Target, a jacalin-like lectin domain-containing protein from Pontibacter: MELLHWKQENLTSRKYTVSDENGVVGALAFKGWASNDADFSSERINLYFQRKGWLQHDVTICFKDEVIGMSKTSGFGKTTTTLVTGEQFTFGGKASDSSRDLFDEAGSSLMHFEQGSFSNSIGRISIARDIPELTKLLLVATGLYFKHLSQ

Starting binder, a 123-residue nanobody: EVQLVESGGGLVQPGGSLRLSCAASGFTFSSYAMSWVRQAPGKGLEWIGVIRKNGDALYNPSLKSLVTISRDNSKNTLYLQMNSLRAEDTATYYCARPFKTIESLFNTSAVIWGQGTTVTVSS

Backbone model:
Amino acid sequence: MELLHWKQENLTSRKYTVSDENGVVGALAFKGWASNDADFSSERINLYFQRKGWLQHDVTICFKDEVIGMSKTSGFGKTTTTLVTGEQFTFGGKASDSSRDLFDEAGSSLMHFEQGSFSNSIGRISIARDIPELTKLLLVATGLYFKHLSQ
Amino acid sequence: EVQLVESGGGLVQPGGSLRLSCAASGFTFSSYAMSWVRQAPGKGLEWIGVIRKNGDALYNPSLKSLVTISRDNSKNTLYLQMNSLRAEDTATYYCARPFKTIESLFNTSAVIWGQGTTVTVSS
């Protein structure tokens, strides 16, 4: 099991950093005052999240200005992301707590996102199994994005 | 050898409709997600959408109202239905078999491509 840490840079910040034992591995930054558009940056890949659709229920995920996936949120707060590769994963959690998971298509947790007991500005990302590096960055970015929107 | 052969392109008037086909061979078609991509003259590649093995489709939001992707696994054929065509929809349309892994999505710009079929929307 691999462990990452996320940190919101201050209580009013719309920016999150993700780190491991060797330092920062990526950052998620929301645009402007109230936009749900966000950039994820890392050494390996950069992603752009854009809120689209009639009632802004859809989110597109872009890499190098190309759409690589789309997320849709259900009426029960469950968000399903489908990639151009045909792969799909689901973000959700219990209504009664602040933790969230990313699930594979079989319903197994890939990543668990949690907040600290006395601070909503820090937390952990627990990764249940070996995930290739670029896939891990995509899942981390996606999970943080939707965790932020669920607040 | 893997082959993807598009057909059904041609000249169509604005407001018209067109259905493109992609015949697949050399692999187990039913085991792959499949995509449509287009390239307008002098422009970059634009993803149209992906259809999963089970028939569920996800579309580029900017094109969602204009296109429908379907597949017939018994015929090894991928389809693109286009409606209400406009001059800006003039392009070469390609079917594509993406690589199976997310890692390859970020490490290569290449998927397995068909030859393309040209659609011209003009009065």

The site spans target strands carrying Ile68, Met70 and Thr82, the loop at Val84 and Thr85, and a helix bearing Leu134, Thr135 and Leu138. The binder's CDR3 meets a largely hydrophobic patch between strands and helix, while CDR2 reaches the target's polar Gln88 and Glu105. Numbering is sequential along each chain, with no antibody scheme. Nothing here is measured: all structures and outcomes are computed predictions.

## Step 1: F99P

With F99P applied in CDR3, predicted binding is greatly enhanced, and the variant replaces the start as the reference, the best design so far. Both side chains only graze the target's Thr85. Elsewhere, binder Ala33 gains packing on Thr85, and binder Ile102 gains a backbone hydrogen bond to the target's Glu87. Proline restricts the backbone, so it may hold the loop in a shape that fits.

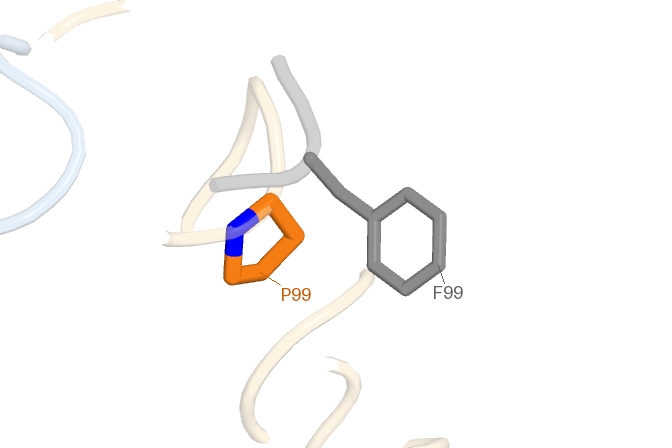
F99P, with the old side chain gray and the new one orange; target residues, blue in close-ups, are too distant to be drawn here. Only one of the repeated predictions is pictured each time, with dashes for its possible hydrogen bonds; some don't hold up in repeat predictions, and the text doesn't count them.

## Step 2: I102L and N107G

This double CDR3 variant is predicted to associate less readily than the reference. Leu102 keeps the target's Leu83, Thr135 and Leu138, but loses Ile68 and the backbone bond to Glu87. Gly107 gives up faint contacts with the target's Arg44 and Leu134. Either swap could be responsible, and neither is kept.

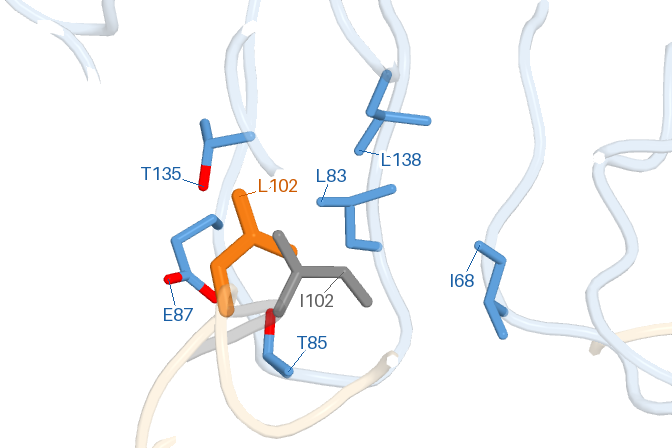
I102L among target residues Ile68, Leu83, Glu87, Thr135 and Leu138.

## Step 3: L58Y and T101S

L58Y with T101S versus the reference: the predicted advantage goes to the variant, and both swaps carry forward. In CDR2, Leu58 lies against the target's Met70, Lys72 and Thr82; Tyr58 keeps only Thr82 of these but adds a hydrogen bond to Gln88. Binder position 101 skims the target's Thr85 and Glu87 either way. The new bond is a plausible contributor, though the swaps are not separated.

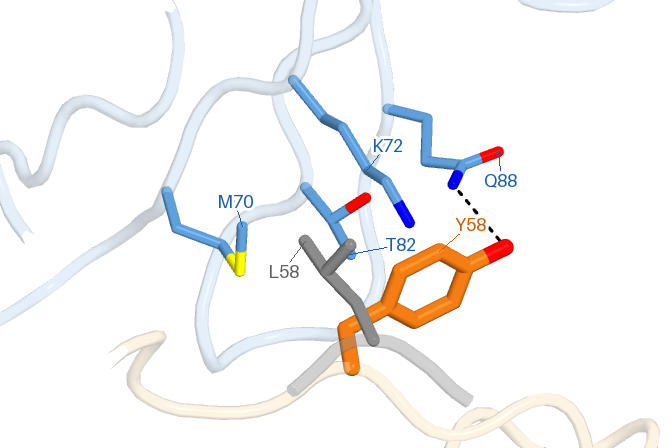
L58Y beside target residues Met70, Lys72, Thr82 and Gln88.

## Step 4: R52K and Y58H

With R52K and Y58H in CDR2, binding is expected to weaken, so the reference stands. Lys52 preserves the salt bridge to the target's Glu105 but lacks arginine's hydrogen bonds to Gln88 and the Gly86 backbone. His58 still bonds to Gln88. The likelier cost is at 52, where a single amine cannot span as many partners as a guanidinium group.

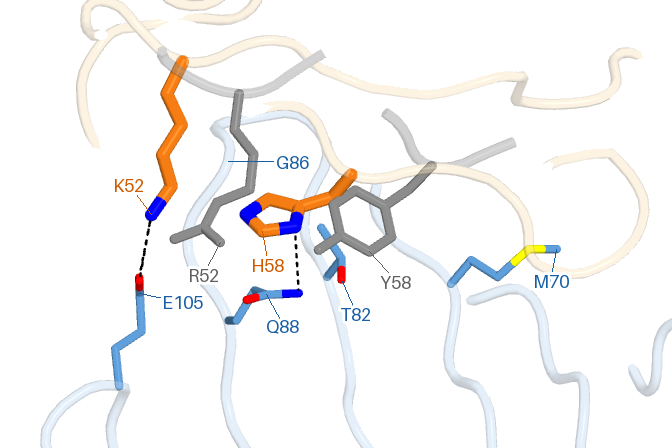
R52K and Y58H with target residues Thr82, Gly86, Gln88 and Glu105.

## Step 5: V50L and I102T

The variant with V50L and I102T is modelled to associate about as readily as the reference, which stays. In CDR2, Leu50 reaches the target's Thr82 as well as Val84. Thr102 gives up the target's Ile68, Thr135 and Leu138, but holds Leu83 and adds another hydrogen bond to Glu87. These gains may offset the lost hydrophobic packing.

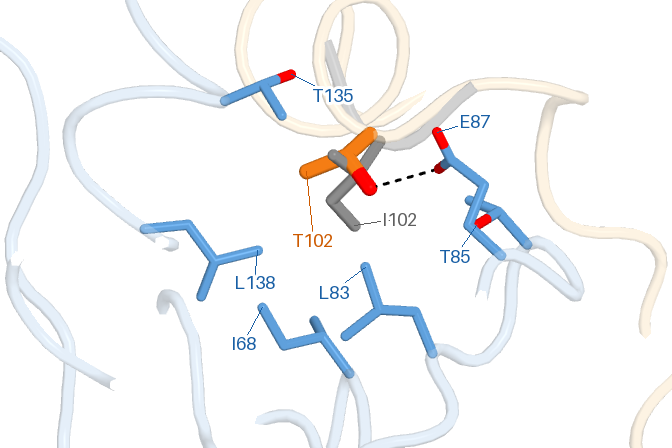
I102T near target residues Ile68, Leu83, Glu87, Thr135 and Leu138.

## Step 6: A33Q

A33Q versus the reference: a large predicted advantage to the reference. This CDR1 position rests on the target's Thr85 before and after. However, binder Val50 leaves target Val84, binder Tyr58 loses its bond to target Gln88, and binder Ile102 leaves target Ile68. Glutamine may be too bulky here, shifting the surrounding interface.

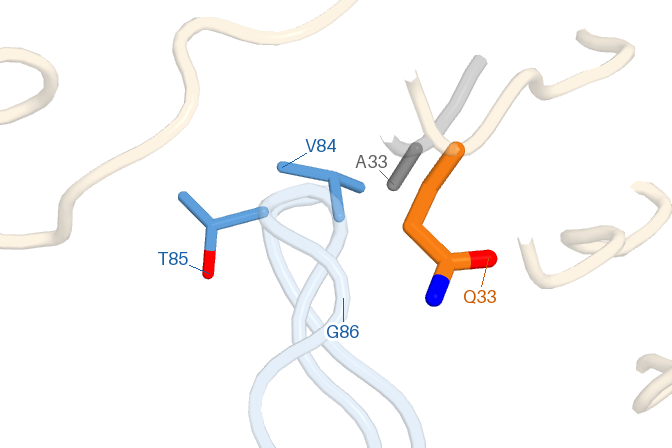
A33Q facing target residues Val84, Thr85 and Gly86.

## Step 7: I102Y and N107F

With I102Y and N107F applied, computed binding is sharply reduced. Tyr102 lies against the target's Leu83, Glu87 and Thr135 but misses Ile68 and Leu138, and Phe107 finds no lasting partner. Binder Glu103 also loses its bond to the backbone of target Leu134. An aromatic ring may fit poorly at 102, though its effect is not isolated.

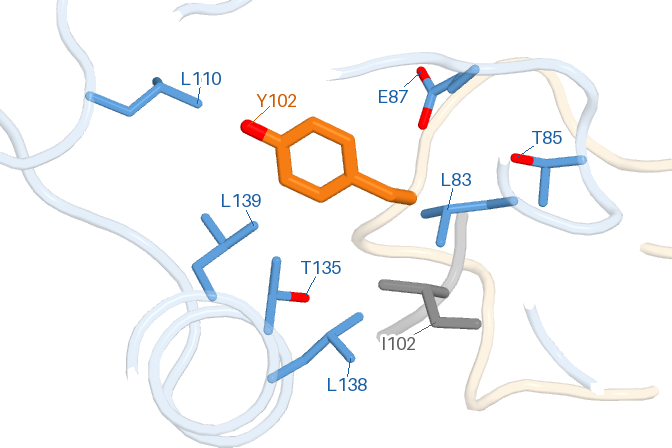
I102Y with target residues including Leu83, Glu87, Thr135 and Leu138.

## Step 8: P98S

The P98S variant is predicted to associate far less readily than the reference. Pro98, early in CDR3, sits against the target's Val84 and Thr85. Serine keeps Thr85 and trades the Val84 packing for a hydrogen bond to its backbone. That bond apparently cannot replace the fit or rigidity of the proline ring.

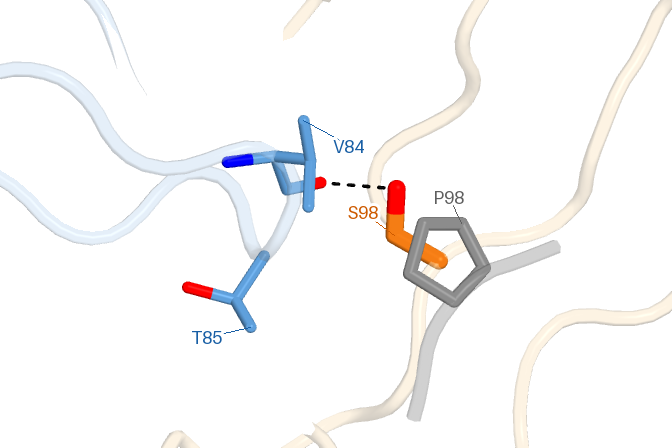
P98S next to target residues Val84 and Thr85.

## Step 9: K100Y and S101N

K100Y with S101N versus the reference: the prediction strongly favors the reference. Both CDR3 positions only brush the target around Thr85 and Glu87, before and after, so their own contacts explain little. Binder Ala33 and Ile102 come away from target Thr85 and Ile68 respectively, which hints at a change in how the loops sit.

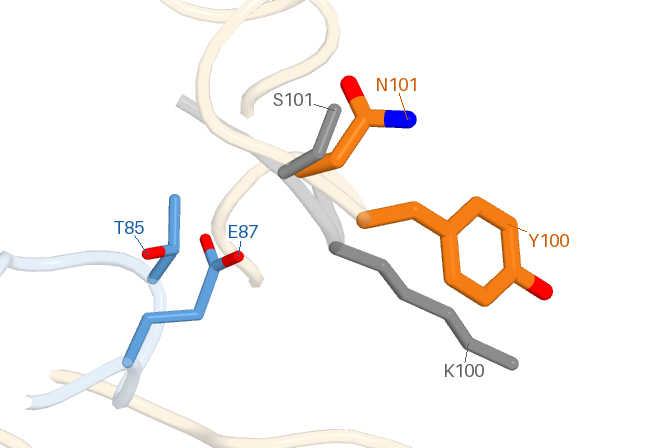
K100Y and S101N near target residues Thr85 and Glu87.

## Step 10: Y58I and L105I

With Y58I and L105I in place, modelled binding is much weaker. Ile58 keeps the target's Thr82, but its side chain cannot hydrogen bond to Gln88. In CDR3, Ile105 adds the target's Leu83, Val84 and Thr85 to Ile68, while binder Ile102 loses Ile68 and its backbone bond to Glu87. The extra contacts at 105 may come at the expense of its neighbor.

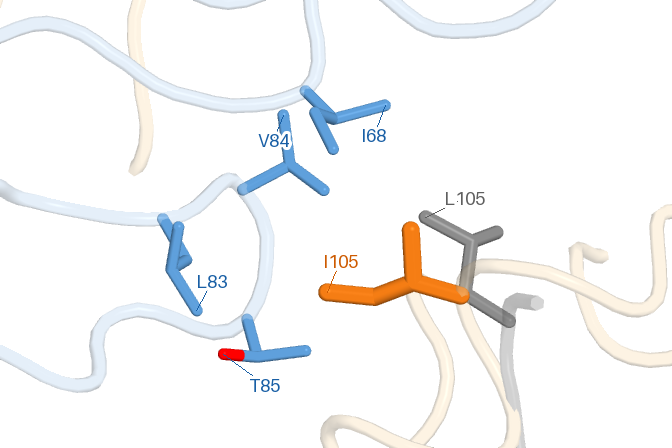
L105I among target residues Ile68, Leu83, Val84 and Thr85.

## Step 11: P98M and F106Y

This pair of CDR3 swaps is expected to make the binder associate less readily than the reference. Met98 retains proline's partners, target Val84 and Thr85. Phe106 nestles among the target's Ile45, Leu47, Phe63, Ile68, Leu134 and Leu138, whereas Tyr106 keeps only Phe63 and Ile68. A hydroxyl probably suits this oily pocket poorly, though losing the proline may also matter.

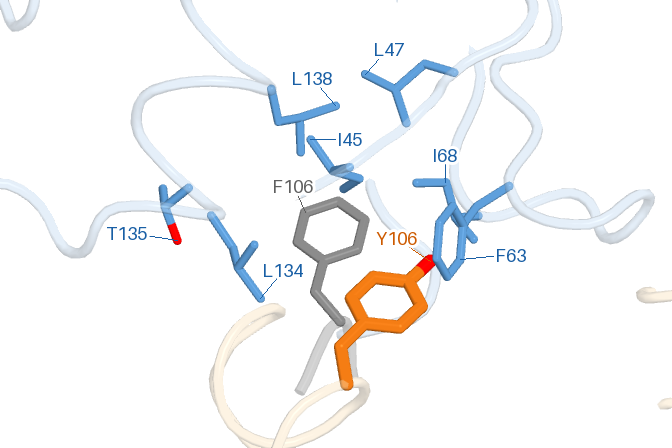
F106Y with target residues Ile45, Leu47, Phe63, Ile68, Leu134 and Leu138.

## Step 12: Y59F and P99L

Y59F with P99L versus the reference: the reference leads widely in predicted binding. Position 59 in CDR2 still only grazes the target's Met70, as position 99 does Thr85. Binder Ala33 loses Thr85, and binder Ile102 loses target Ile68 and Leu138. This agrees with the loop-shaping role inferred for Pro99 in step 1, although Y59F may contribute.

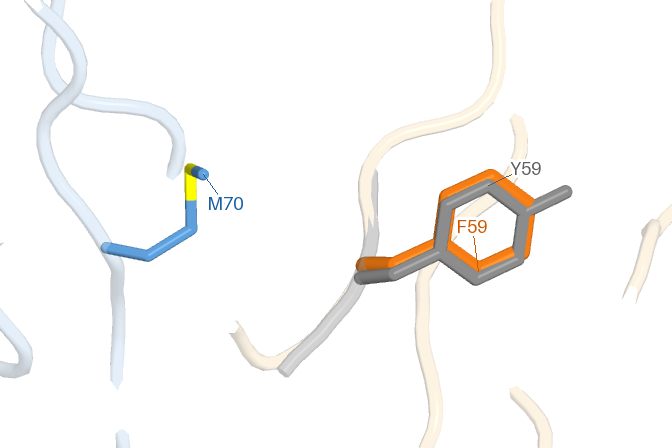
Y59F near target residue Met70.

## Step 13: I102L

With I102L applied alone, predicted binding is greatly reduced. Leucine keeps the target's Leu83 and Leu138 and the backbone bond to Glu87, but loses Ile68 and Thr135. The two side chains are isomers, so shape is the likely issue. Isoleucine branches at the beta carbon, as does the threonine tolerated alongside V50L in step 5; leucine and tyrosine do not.

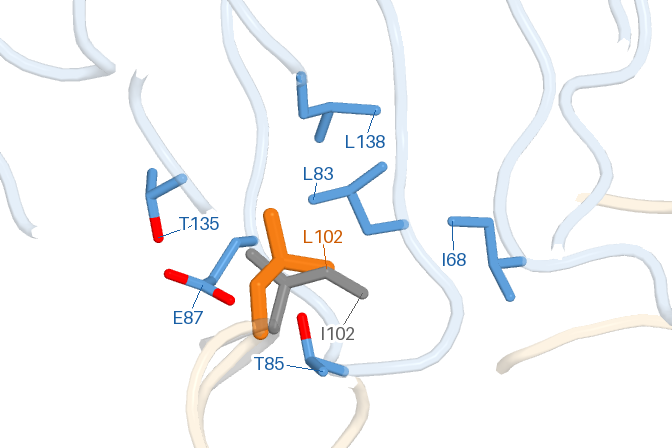
I102L beside target residues Ile68, Leu83, Glu87, Thr135 and Leu138.

## Step 14: K100Y and S101T

The variant with K100Y and S101T is computed to associate far less readily than the reference. Direct contacts around the target's Thr85 and Glu87 remain faint, but binder Ile102 loses target Ile68, Leu138 and the backbone bond to Glu87. Tyr100 is the likelier cause, since it also appears in step 9 and Thr101 belongs to earlier references, but it is not tested alone.

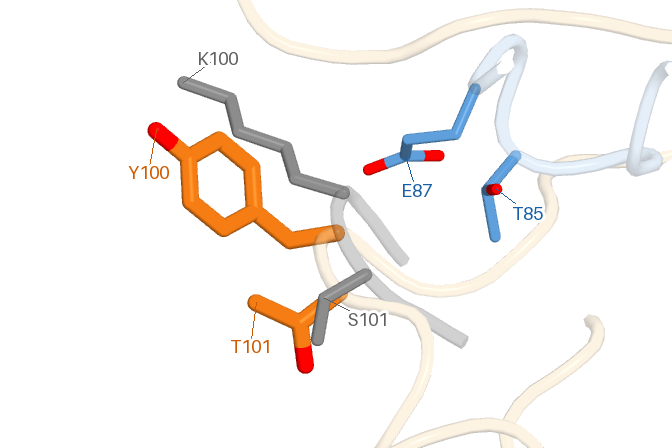
K100Y and S101T by target residues Thr85 and Glu87.

## Step 15: S109T

S109T versus the reference: the predicted advantage stays with the reference. Ser109, late in CDR3, lightly touches the target's Lys64, while threonine has no stable contact. Binder Ile102 suffers the same losses as in step 14. The added methyl may disturb the loop, but local contacts do not show how.

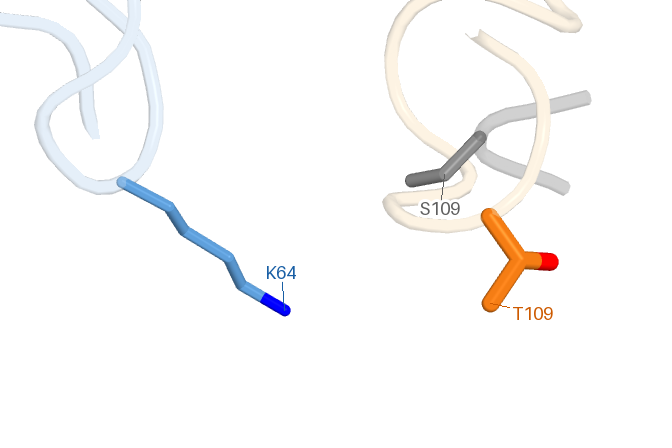
S109T near target residue Lys64.

## Step 16: E103I and F106V

With E103I and F106V in CDR3, binding is expected to fall steeply. Glu103 hydrogen bonds to the target's Thr135 side chain and the backbone of Leu134 and Thr135, at the start of a helix where exposed amides suit a carboxylate. Ile103 keeps the packing on target Pro132 and Leu134 but makes none of those bonds. Val106 retains only Ile45, Phe63 and Leu134 of the target's pocket. Both changes could contribute.

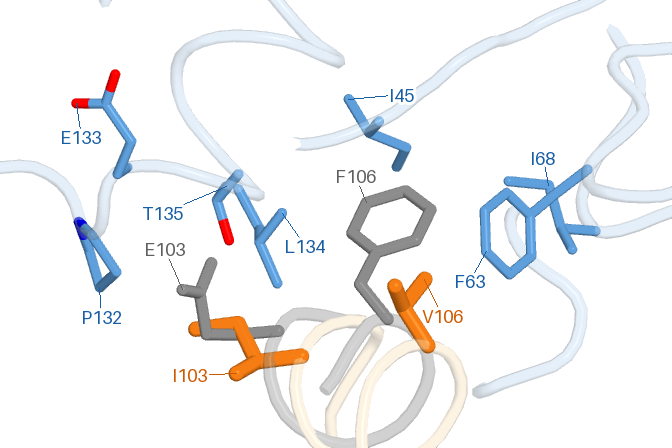
E103I and F106V with target residues including Ile45, Phe63, Pro132, Leu134 and Thr135.

## Step 17: K100I and F106Y

With these two swaps, the binder is predicted to associate far less readily than the reference. Ile100, like lysine, hardly reaches the target's Thr85 and Glu87. Tyr106 bonds to the backbone of target Arg44 but keeps only Phe63 and Leu134 in the pocket. As in step 11, tyrosine appears to seat poorly, though replacing Lys100 may add to the cost.

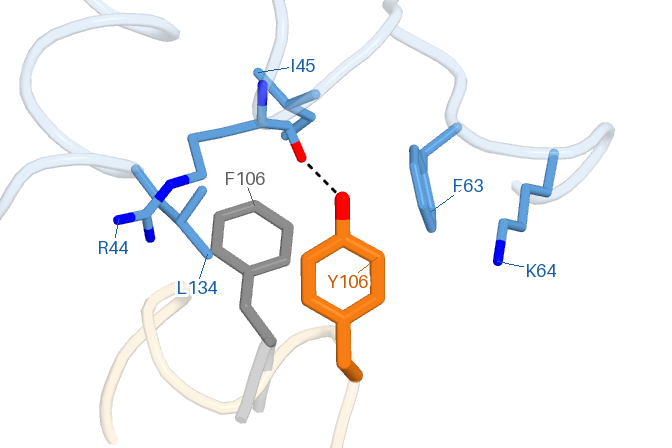
F106Y, with the old binder laid onto the new pose, near target residues Arg44, Ile45, Phe63 and Leu134.

## Step 18: Y58V and F106L

Y58V with F106L versus the reference: the predicted advantage goes to the variant, which becomes the reference. Val58 gives up the bond to the target's Gln88 and lies against Met70 and Thr82. Leu106 touches the target's Ile45, Phe63 and Leu134, only part of what phenylalanine covers. Gains elsewhere may compensate: binder Arg52 meets target Thr82, binder Ile102 packs against target Glu87, and binder Asn107 hydrogen bonds to target Arg44. Neither swap can be credited alone. Val106 has the same partners as Leu106, which points tentatively to E103I as the main cost in step 16.

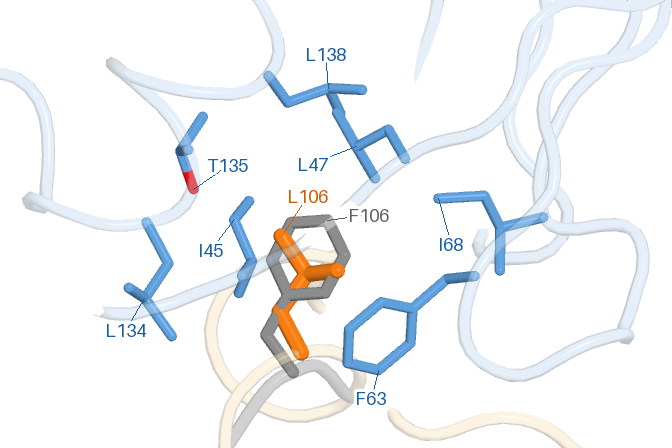
F106L among target residues Ile45, Leu47, Phe63, Ile68, Leu134 and Leu138.

## The resulting design

The best design overall comes from step 18 and is predicted to bind far better than the start. It differs from the start by L58V, F99P, T101S and F106L, and its interface is modelled with confidence.

Sequence: EVQLVESGGGLVQPGGSLRLSCAASGFTFSSYAMSWVRQAPGKGLEWIGVIRKNGDAVYNPSLKSLVTISRDNSKNTLYLQMNSLRAEDTATYYCARPPKSIESLLNTSAVIWGQGTTVTVSS

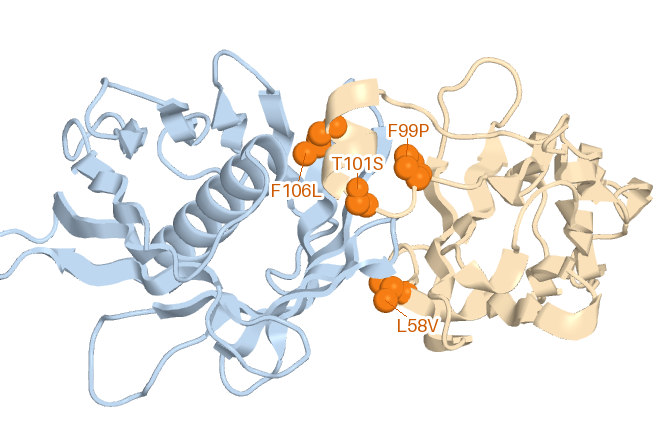
The whole final complex, with the target pale blue, the binder pale orange and the side chains that differ from the start as orange spheres.

## What this target wants from a binder

The predictions favor a CDR3 that fits hydrophobic side chains between the target's strands and helix. Binder position 102 appears to need beta branching, with isoleucine reaching target Ile68, Leu83 and Leu138, and binder Leu105 alongside. Position 106 suits leucine or phenylalanine against target Ile45, Phe63 and Leu134. Polar anchors flank this patch: binder Glu103 caps the target's helix, and binder Arg52 links the target's Gly86 backbone and Glu105.

Around the target's Val84 and Thr85, the predictions favor a small binder residue at 33 and prolines at 98 and 99, the latter probably for loop shape. Position 58 is more permissive, with valine or tyrosine resting on target Thr82, each in an improved double variant.

The swaps to avoid on direct predicted evidence are A33Q, P98S, I102L and, less severely, S109T. Paired swaps also argue, less firmly, against tyrosine at binder positions 102 or 106 and against replacing its Arg52, Lys100, Glu103 or Leu105. Even CDR3 positions that scarcely touch the target call for care, since changes there often accompany lost contacts at the binder's Ile102.